Student: The target is a thioredoxin-dependent peroxiredoxin from a Thermoplasmata archaeon, and the binder is a nanobody.

Target sequence: MVGAGQPAPDFQEKLQDGTSFRLSSLRGKPVVLYFYPKADTPGCTIEAKGFRDHYSEFQKAGVQIVGVSTDDCPDQQAFATKYGLPFPLVADHGKRVANAYGVLRPTGTAKRVTFFIDPDGAIAEVVDVSDAAQHVERARARYL

Starting nanobody: EVQLVESGGGLVQAGGSLRLSCVASGITLGNSFSAWYRQPPGNERDWVATIIGSITSYADSVKGRFTVSRDNAKNTLYLQMNSLEPEDTATYYCWDGGSGIWGQGTLVTVSS

Folding the sequences together gives this model.
Amino acid sequence: MVGAGQPAPDFQEKLQDGTSFRLSSLRGKPVVLYFYPKADTPGCTIEAKGFRDHYSEFQKAGVQIVGVSTDDCPDQQAFATKYGLPFPLVADHGKRVANAYGVLRPTGTAKRVTFFIDPDGAIAEVVDVSDAAQHVERARARYL
Amino acid sequence: EVQLVESGGGLVQAGGSLRLSCVASGITLGNSFSAWYRQPPGNERDWVATIIGSITSYADSVKGRFTVSRDNAKNTLYLQMNSLEPEDTATYYCWDGGSGIWGQGTLVTVSS
Repeated sequence: MVGAGQPAPDFQEKLQDGTSFRLSSLRGKPVVLYFYPKADTPGCTIEAKGFRDHYSEFQKAGVQIVGVSTDDCPDQQAFATKYGLPFPLVADHGKRVANAYGVLRPTGTAKRVTFFIDPDGAIAEVVDVSDAAQHVERARARYL
Repeated sequence: EVQLVESGGGLVQAGGSLRLSCVASGITLGNSFSAWYRQPPGNERDWVATIIGSITSYADSVKGRFTVSRDNAKNTLYLQMNSLEPEDTATYYCWDGGSGIWGQGTLVTVSS
């Protein structure tokens, strides 16, 4: 697993809507890059709703929220639509992003880990806790 | 070459409406993660609205008055601005989240 002080691995993958997204497109902005095991499960839903409910506050603070799971584009899109998620969800179906960050589990799903990435692309902090709500609370404490 | 070009800015009286356009070339906007930002005179660039797929989100200061949308046939992102206030005076920028590219900006001036 990559850690604080290391450069965040760059990637180019599809979002829920099928469009291409490159992490380095967000240089100049702090990024909350959060990994979750599976779209539309209880813990992942709590986490996504928490980021959604504070999305305008994060955007006002200049902070970008990006979610990542190994779900495909249709499943990510269904998740985003069901809960009105206004931020990008990376469809890491090829598991390349989860593998590059060292959060890919033997089950083929991502571990629930959140990376706070500085505007220069360096990892400032890693949140590795099982409680889904704490990922949102830690991001709020750091940036809001 | 990816390029975003905003247009539709100008001088408008308070209570009026404007529609901003952002025409993309070199990329297709139809499904993109896109946003509008604005920079008031002497201030930092502020977030206005985001669109990704069919889901939109708005800054509290513009919610209910501004609507972001796109026209895939024209490869164009729009910002419909209604009930304009002097505080809406700013240079407005479109932004493509997938590539990180900004437009050049279009000035909106709202007079009382």

How does the starting design sit?

Tutor: All structures and binding effects here are computed, not measured. Numbering the nanobody sequentially, its F33, I52 and I55 cover a patch around the target's P86 and P88. Its W47 rests against target S56 and Q59, W95 meets L26, and Y37 hydrogen-bonds to K29.

Student: One variant combines F33→Y, T56→I and G98→R. F33 lies against target P88, T56 has no steady contact, and G98 bonds backbone to backbone with target R22. Is this bad news for binding?

Tutor: No, it's predicted good news, and this becomes the running best. Y33 keeps P88, and its hydroxyl adds a hydrogen bond to target Q64. R98 trades R22 for contact with T19 and a backbone hydrogen bond to S25, while I56 finds no partner. The new contacts may help, but no replacement can be credited alone.

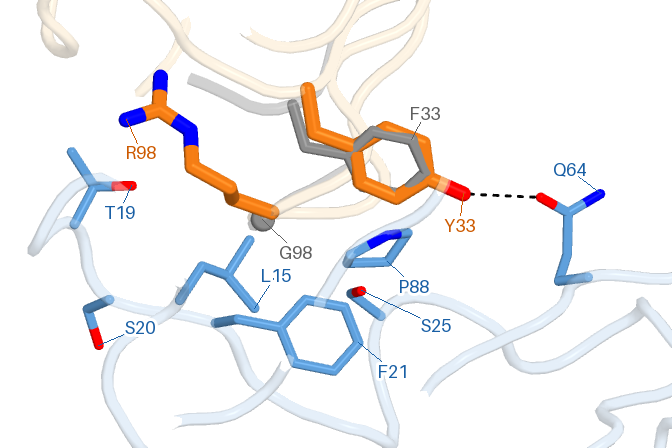
G98→R and F33→Y near target T19, S25, Q64 and P88, with old side chains gray, new ones orange and target residues blue. Dashes in these pictures mark polar contacts in a single prediction; a bond that most other predictions lack is treated as absent in the text.

Student: Binder S32, in CDR1, only grazes target D17. Does S32→G bind more tightly than the running best?

Tutor: No, predicted binding is much weaker, with no reliable placement on the target. Glycine removes a hydroxyl and frees the backbone, which may unsettle the loop.

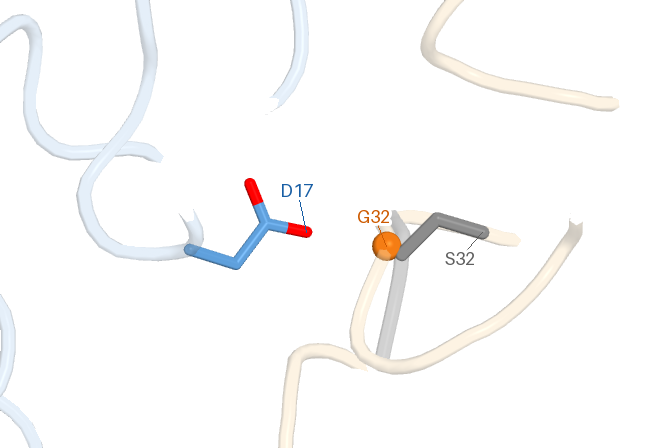
S32→G beside target D17.

Student: Binder I52, in CDR2, nestles against target Q16, P86 and P88. Explain what I52→N does.

Tutor: It severely impairs predicted binding, and the complex becomes uncertain. Proline rings offer nonpolar surface, which probably suits isoleucine better than a polar amide.

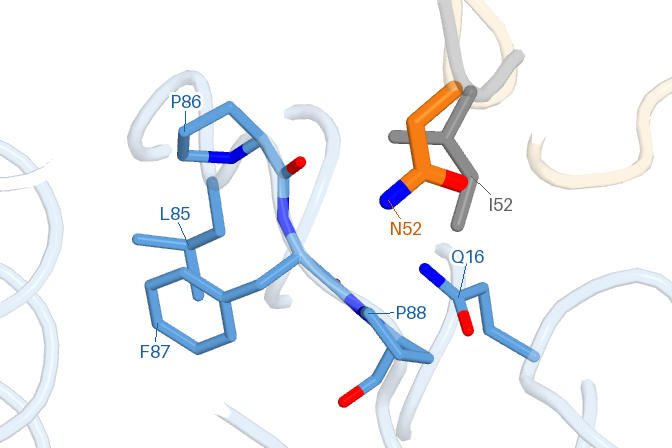
I52→N near target Q16, P86 and P88.

Student: Binder Y58 brushes target S56. Is the Y58→K variant a stronger binder?

Tutor: No, it's predicted to be far weaker, without a dependable pose. So faint a contact doesn't explain that; perhaps the ring supports CDR2 itself.

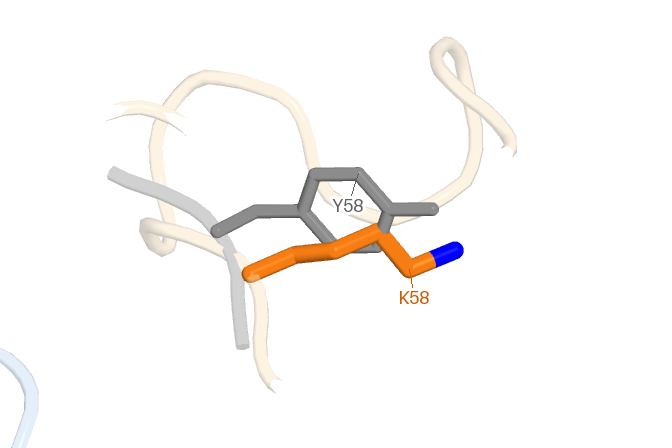
Y58→K, with no target residue close enough to draw.

Student: Binder I56 has no lasting target contact. Predict the consequence of I56→P.

Tutor: Probably much weaker engagement, with no convincing fit. Proline restricts the backbone and lacks an amide hydrogen, so it may displace the neighbouring I55 and S57, which do touch the target.

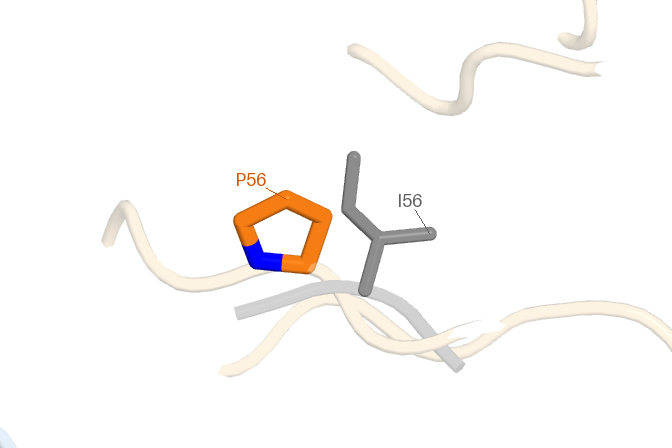
I56→P, with no target residue within drawing range.

Student: Binder Y33 meets target Q64 and P88, I55 lies along G84, L85 and P86, and Y58 skims S56. Sort Y33→F with I55→M and Y58→H: stronger, weaker or no change?

Tutor: Much weaker by prediction, and its position is unresolved. The starting design docks with F33, so suspicion leans toward the flexible methionine or the smaller, more polar histidine, though neither is isolated.

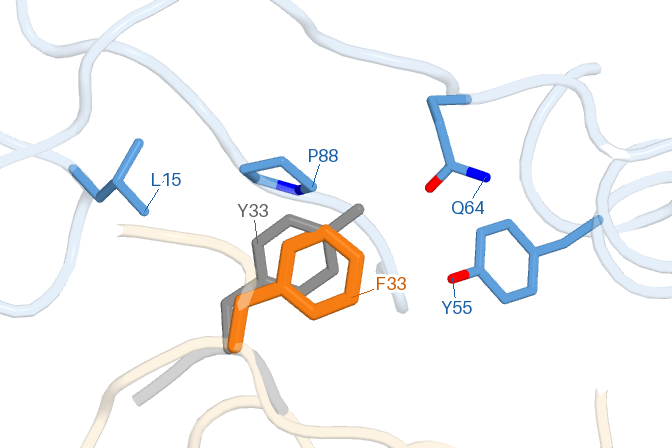
Y33→F near target L15, Y55, Q64 and P88.

Student: Is S32→Y with I55→Y and G100→Y bad news? Binder S32 and G100 lightly touch target D17 and S25 respectively, and I55 covers the G84–P86 loop.

Tutor: Yes, very bad news for predicted binding, and no trustworthy pose emerges. Tyrosine is bulkier than each residue it replaces, so crowding is plausible at any of these sites.

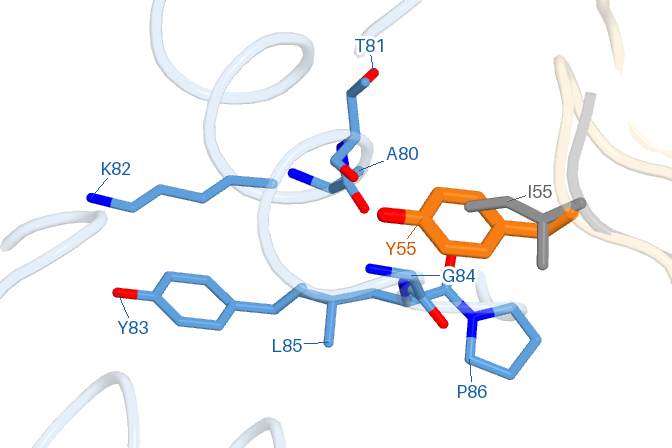
I55→Y beside target A80 and G84–P86.

Student: Binder S57 rests against target Y55. Does S57→A bind more tightly than the running best?

Tutor: No, computed binding is far weaker, and the placement is doubtful. Only a hydroxyl is lost. It may steady CDR2 or suit the polar edge of the target's tyrosine, but the contacts don't establish why.

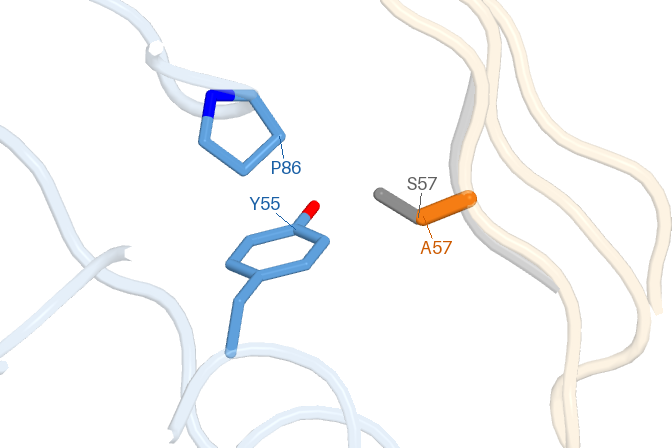
S57→A near target Y55 and P86.

Student: Explain what Y33→K does, given that the binder's tyrosine bonds to target Q64 and leans on P88.

Tutor: It greatly impairs predicted binding, leaving no credible complex. Lysine can donate hydrogen bonds, but it puts a flexible, charged chain where a flat ring meets proline. The ring is probably what matters.

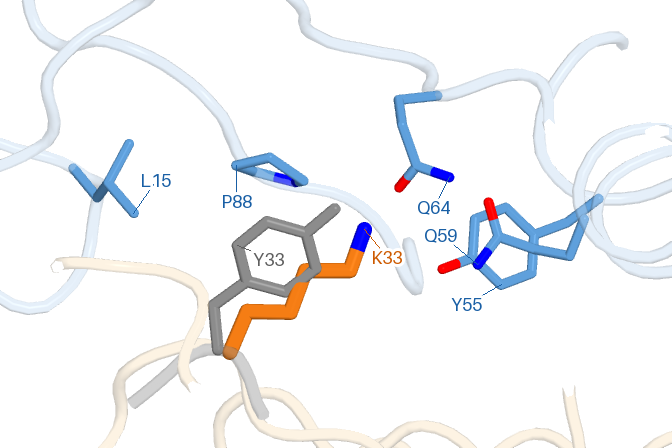
Y33→K near target L15, Q64 and P88.

Student: Is a variant with I55→F, Y58→K and R98→L stronger? Binder I55 contacts target G84–P86, Y58 grazes S56, and R98 meets T19 and S25.

Tutor: No, it's modelled as much weaker, with no settled pose. Y58→K does that alone, so we learn little about the other replacements.

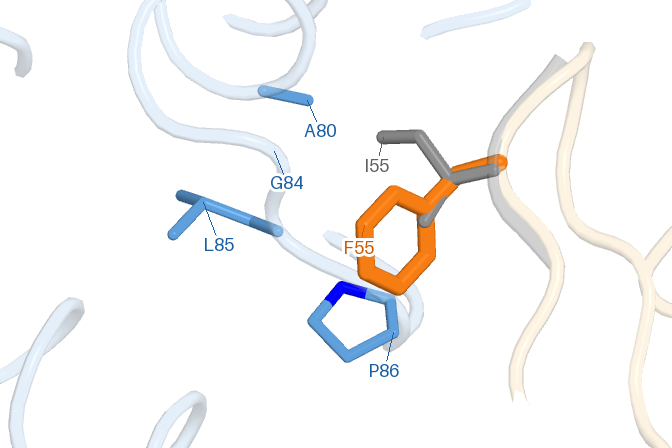
I55→F beside target A80, G84, L85 and P86.

Student: Predict the consequence of Y33→V, T50→V and G100→N together. Binder Y33 touches target Q64 and P88, T50 hydrogen-bonds to Y55 and Q59, and G100 brushes S25.

Tutor: Probably far weaker engagement, with uncertain docking. Valine mimics threonine's shape but cannot make its side-chain hydrogen bonds, and at 33 it removes the ring. Either could matter, as could losing the glycine.

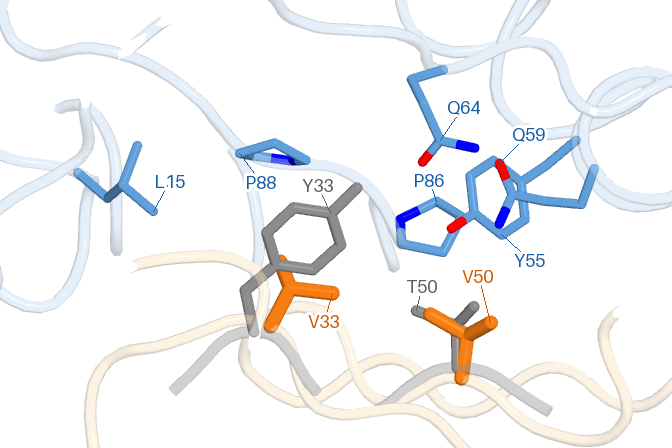
Y33→V and T50→V near target Y55, Q59, Q64 and P88.

Student: Sort Y33→I with Y58→L and S99→W into stronger, weaker or no change. Binder Y33 engages target Q64 and P88, while Y58 and S99 just reach S56 and S25.

Tutor: Much weaker in the prediction, with no clear binding mode. Nonpolar chains may be poor substitutes for the rings, or tryptophan may crowd CDR3; the effects can't be separated.

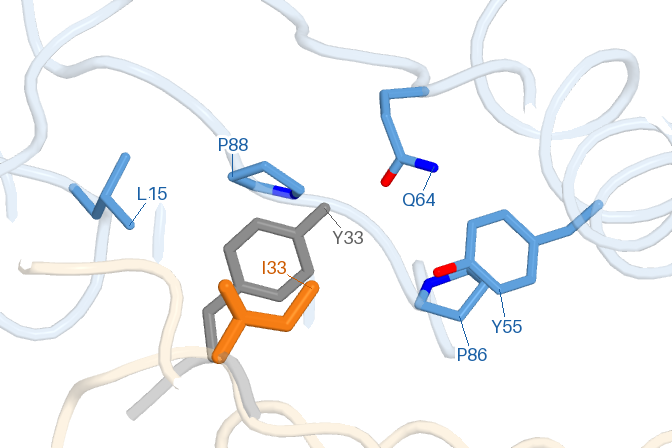
Y33→I near target L15, Q64 and P88.

Student: Binder G100 hardly touches target S25. Is G100→A bad news?

Tutor: Yes, predicted binding falls steeply and the pose becomes unreliable. Since only a methyl is added, CDR3 may need a backbone shape or tight fit that glycine allows. That would also fit the variants carrying tyrosine or asparagine here.

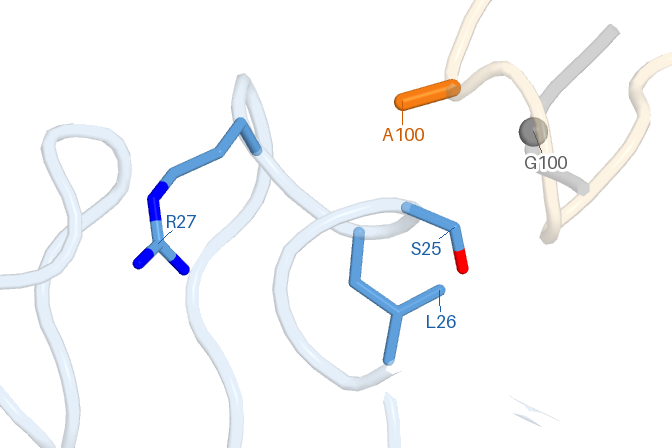
G100→A beside target S25, L26 and R27.

Student: Does Y33→N with I55→V and S99→T bind more tightly than the running best? Binder Y33 meets target Q64 and P88, I55 covers G84–P86, and S99 skims S25.

Tutor: No, expected binding is much weaker, and no firm placement appears. Asparagine and valine both shrink side chains over the proline patch, possibly leaving gaps, though no single cause is isolated.

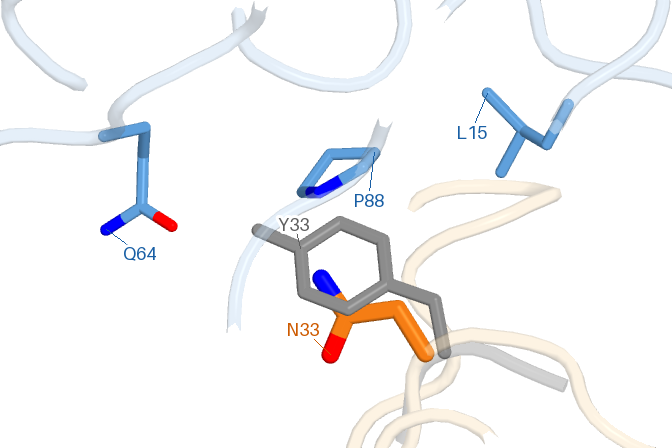
Y33→N near target L15, Q64 and P88.

Student: Explain what S32→D, I52→A and G97→A do together. Binder S32 grazes target D17, I52 contacts Q16, P86 and P88, and G97 has a backbone hydrogen bond to S25.

Tutor: They sharply impair computed binding, leaving the complex ill-defined. Aspartate may repel D17, alanine at 52 gives up nonpolar bulk, and a methyl at 97 may strain the loop. Any of these could contribute.

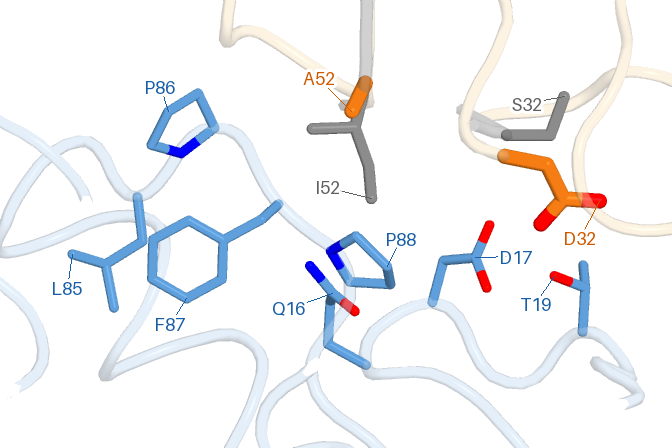
I52→A and S32→D near target D17, T19, P86 and P88.

Student: In the running best, binder N31 only brushes target D17. Is N31→F a stronger binder?

Tutor: Yes, it's predicted to be stronger, and becomes the running best. Yet F31 has no steady target contact. Binder Y33 gains target F21 and I52 gains F87, while Y33 loses its Q64 bond and T50 lets go of Y55. The benefit seems indirect, perhaps a shift in seating that favors nonpolar packing.

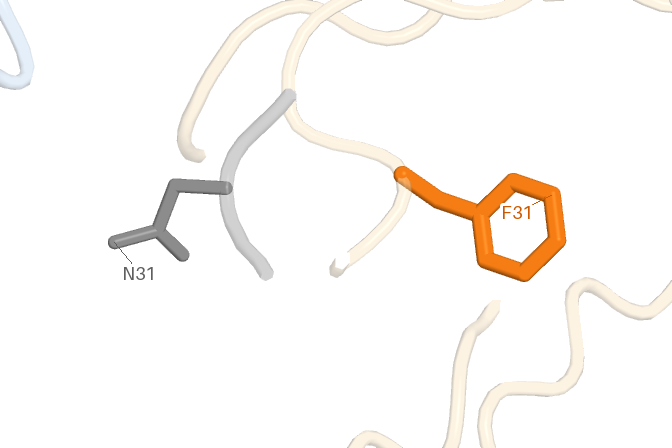
N31→F, with no target residue near enough to show.

Student: Binder S32 now hydrogen-bonds to target D17 and T19, I56 has no steady partner, and R98 lies against T19. Predict the consequence of S32→N, I56→T and R98→G.

Tutor: Probably much weaker engagement. N32 and G98 merely graze target S25, T56 has no steady contact, and I52 loses F87. Giving up the hold on D17 and T19 is a likely cause, though the blame can't be divided.

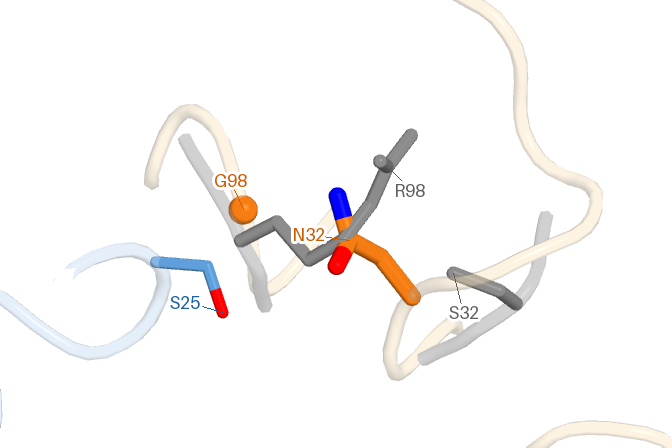
R98→G and S32→N with target S25.

Student: Binder S99 makes slight contact with target S25. Sort S99→D: stronger, weaker or no change?

Tutor: Essentially no predicted change, so the running best stays. D99 forms a salt bridge with target R22, T50 regains Y55, and I52 picks up Q16. The cost of pulling water away from the charges may cancel the gain.

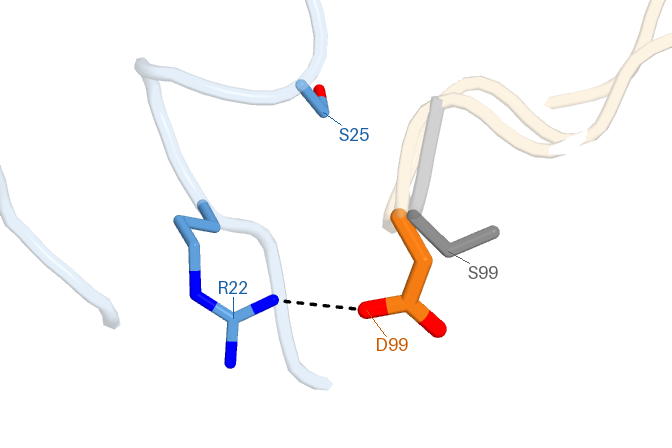
S99→D near target R22 and S25.

Student: Which design is best overall?

Tutor: The one carrying N31→F, F33→Y, T56→I and G98→R. Its predicted binding is far better than the start's, and its modelled interface is confident.

Final nanobody: EVQLVESGGGLVQAGGSLRLSCVASGITLGFSYSAWYRQPPGNERDWVATIIGSIISYADSVKGRFTVSRDNAKNTLYLQMNSLEPEDTATYYCWDGRSGIWGQGTLVTVSS

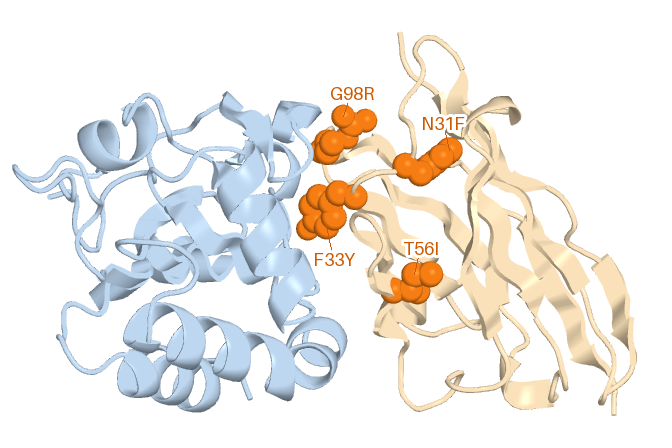
The final complex, with the target pale blue, the binder pale orange and side chains that differ from the start as orange spheres.

Student: What does this target want from a binder?

Tutor: The predictions favor a nonpolar core: an aromatic ring at binder 33 against target L15, F21 and P88, and isoleucines at 52 and 55 along the G84–P88 loop, although 55 never changes alone. Around it, they favor small hydroxyl side chains, with S32 bonding to target D17 and T19, T50 bonding to Q59, and S57 against Y55.

Binder R98 rests on target T19, and G97 bonds through its backbone to S25. Y37, W47 and W95 also carry the interface, but no alternatives are tested there.

The predictions also favor F31, Y58 and G100 despite little direct contact, while an added salt bridge from 99 brings no clear gain. They argue against glycine at 32, lysine at 33 or 58, asparagine at 52, proline at 56, and alanine at 57 or 100.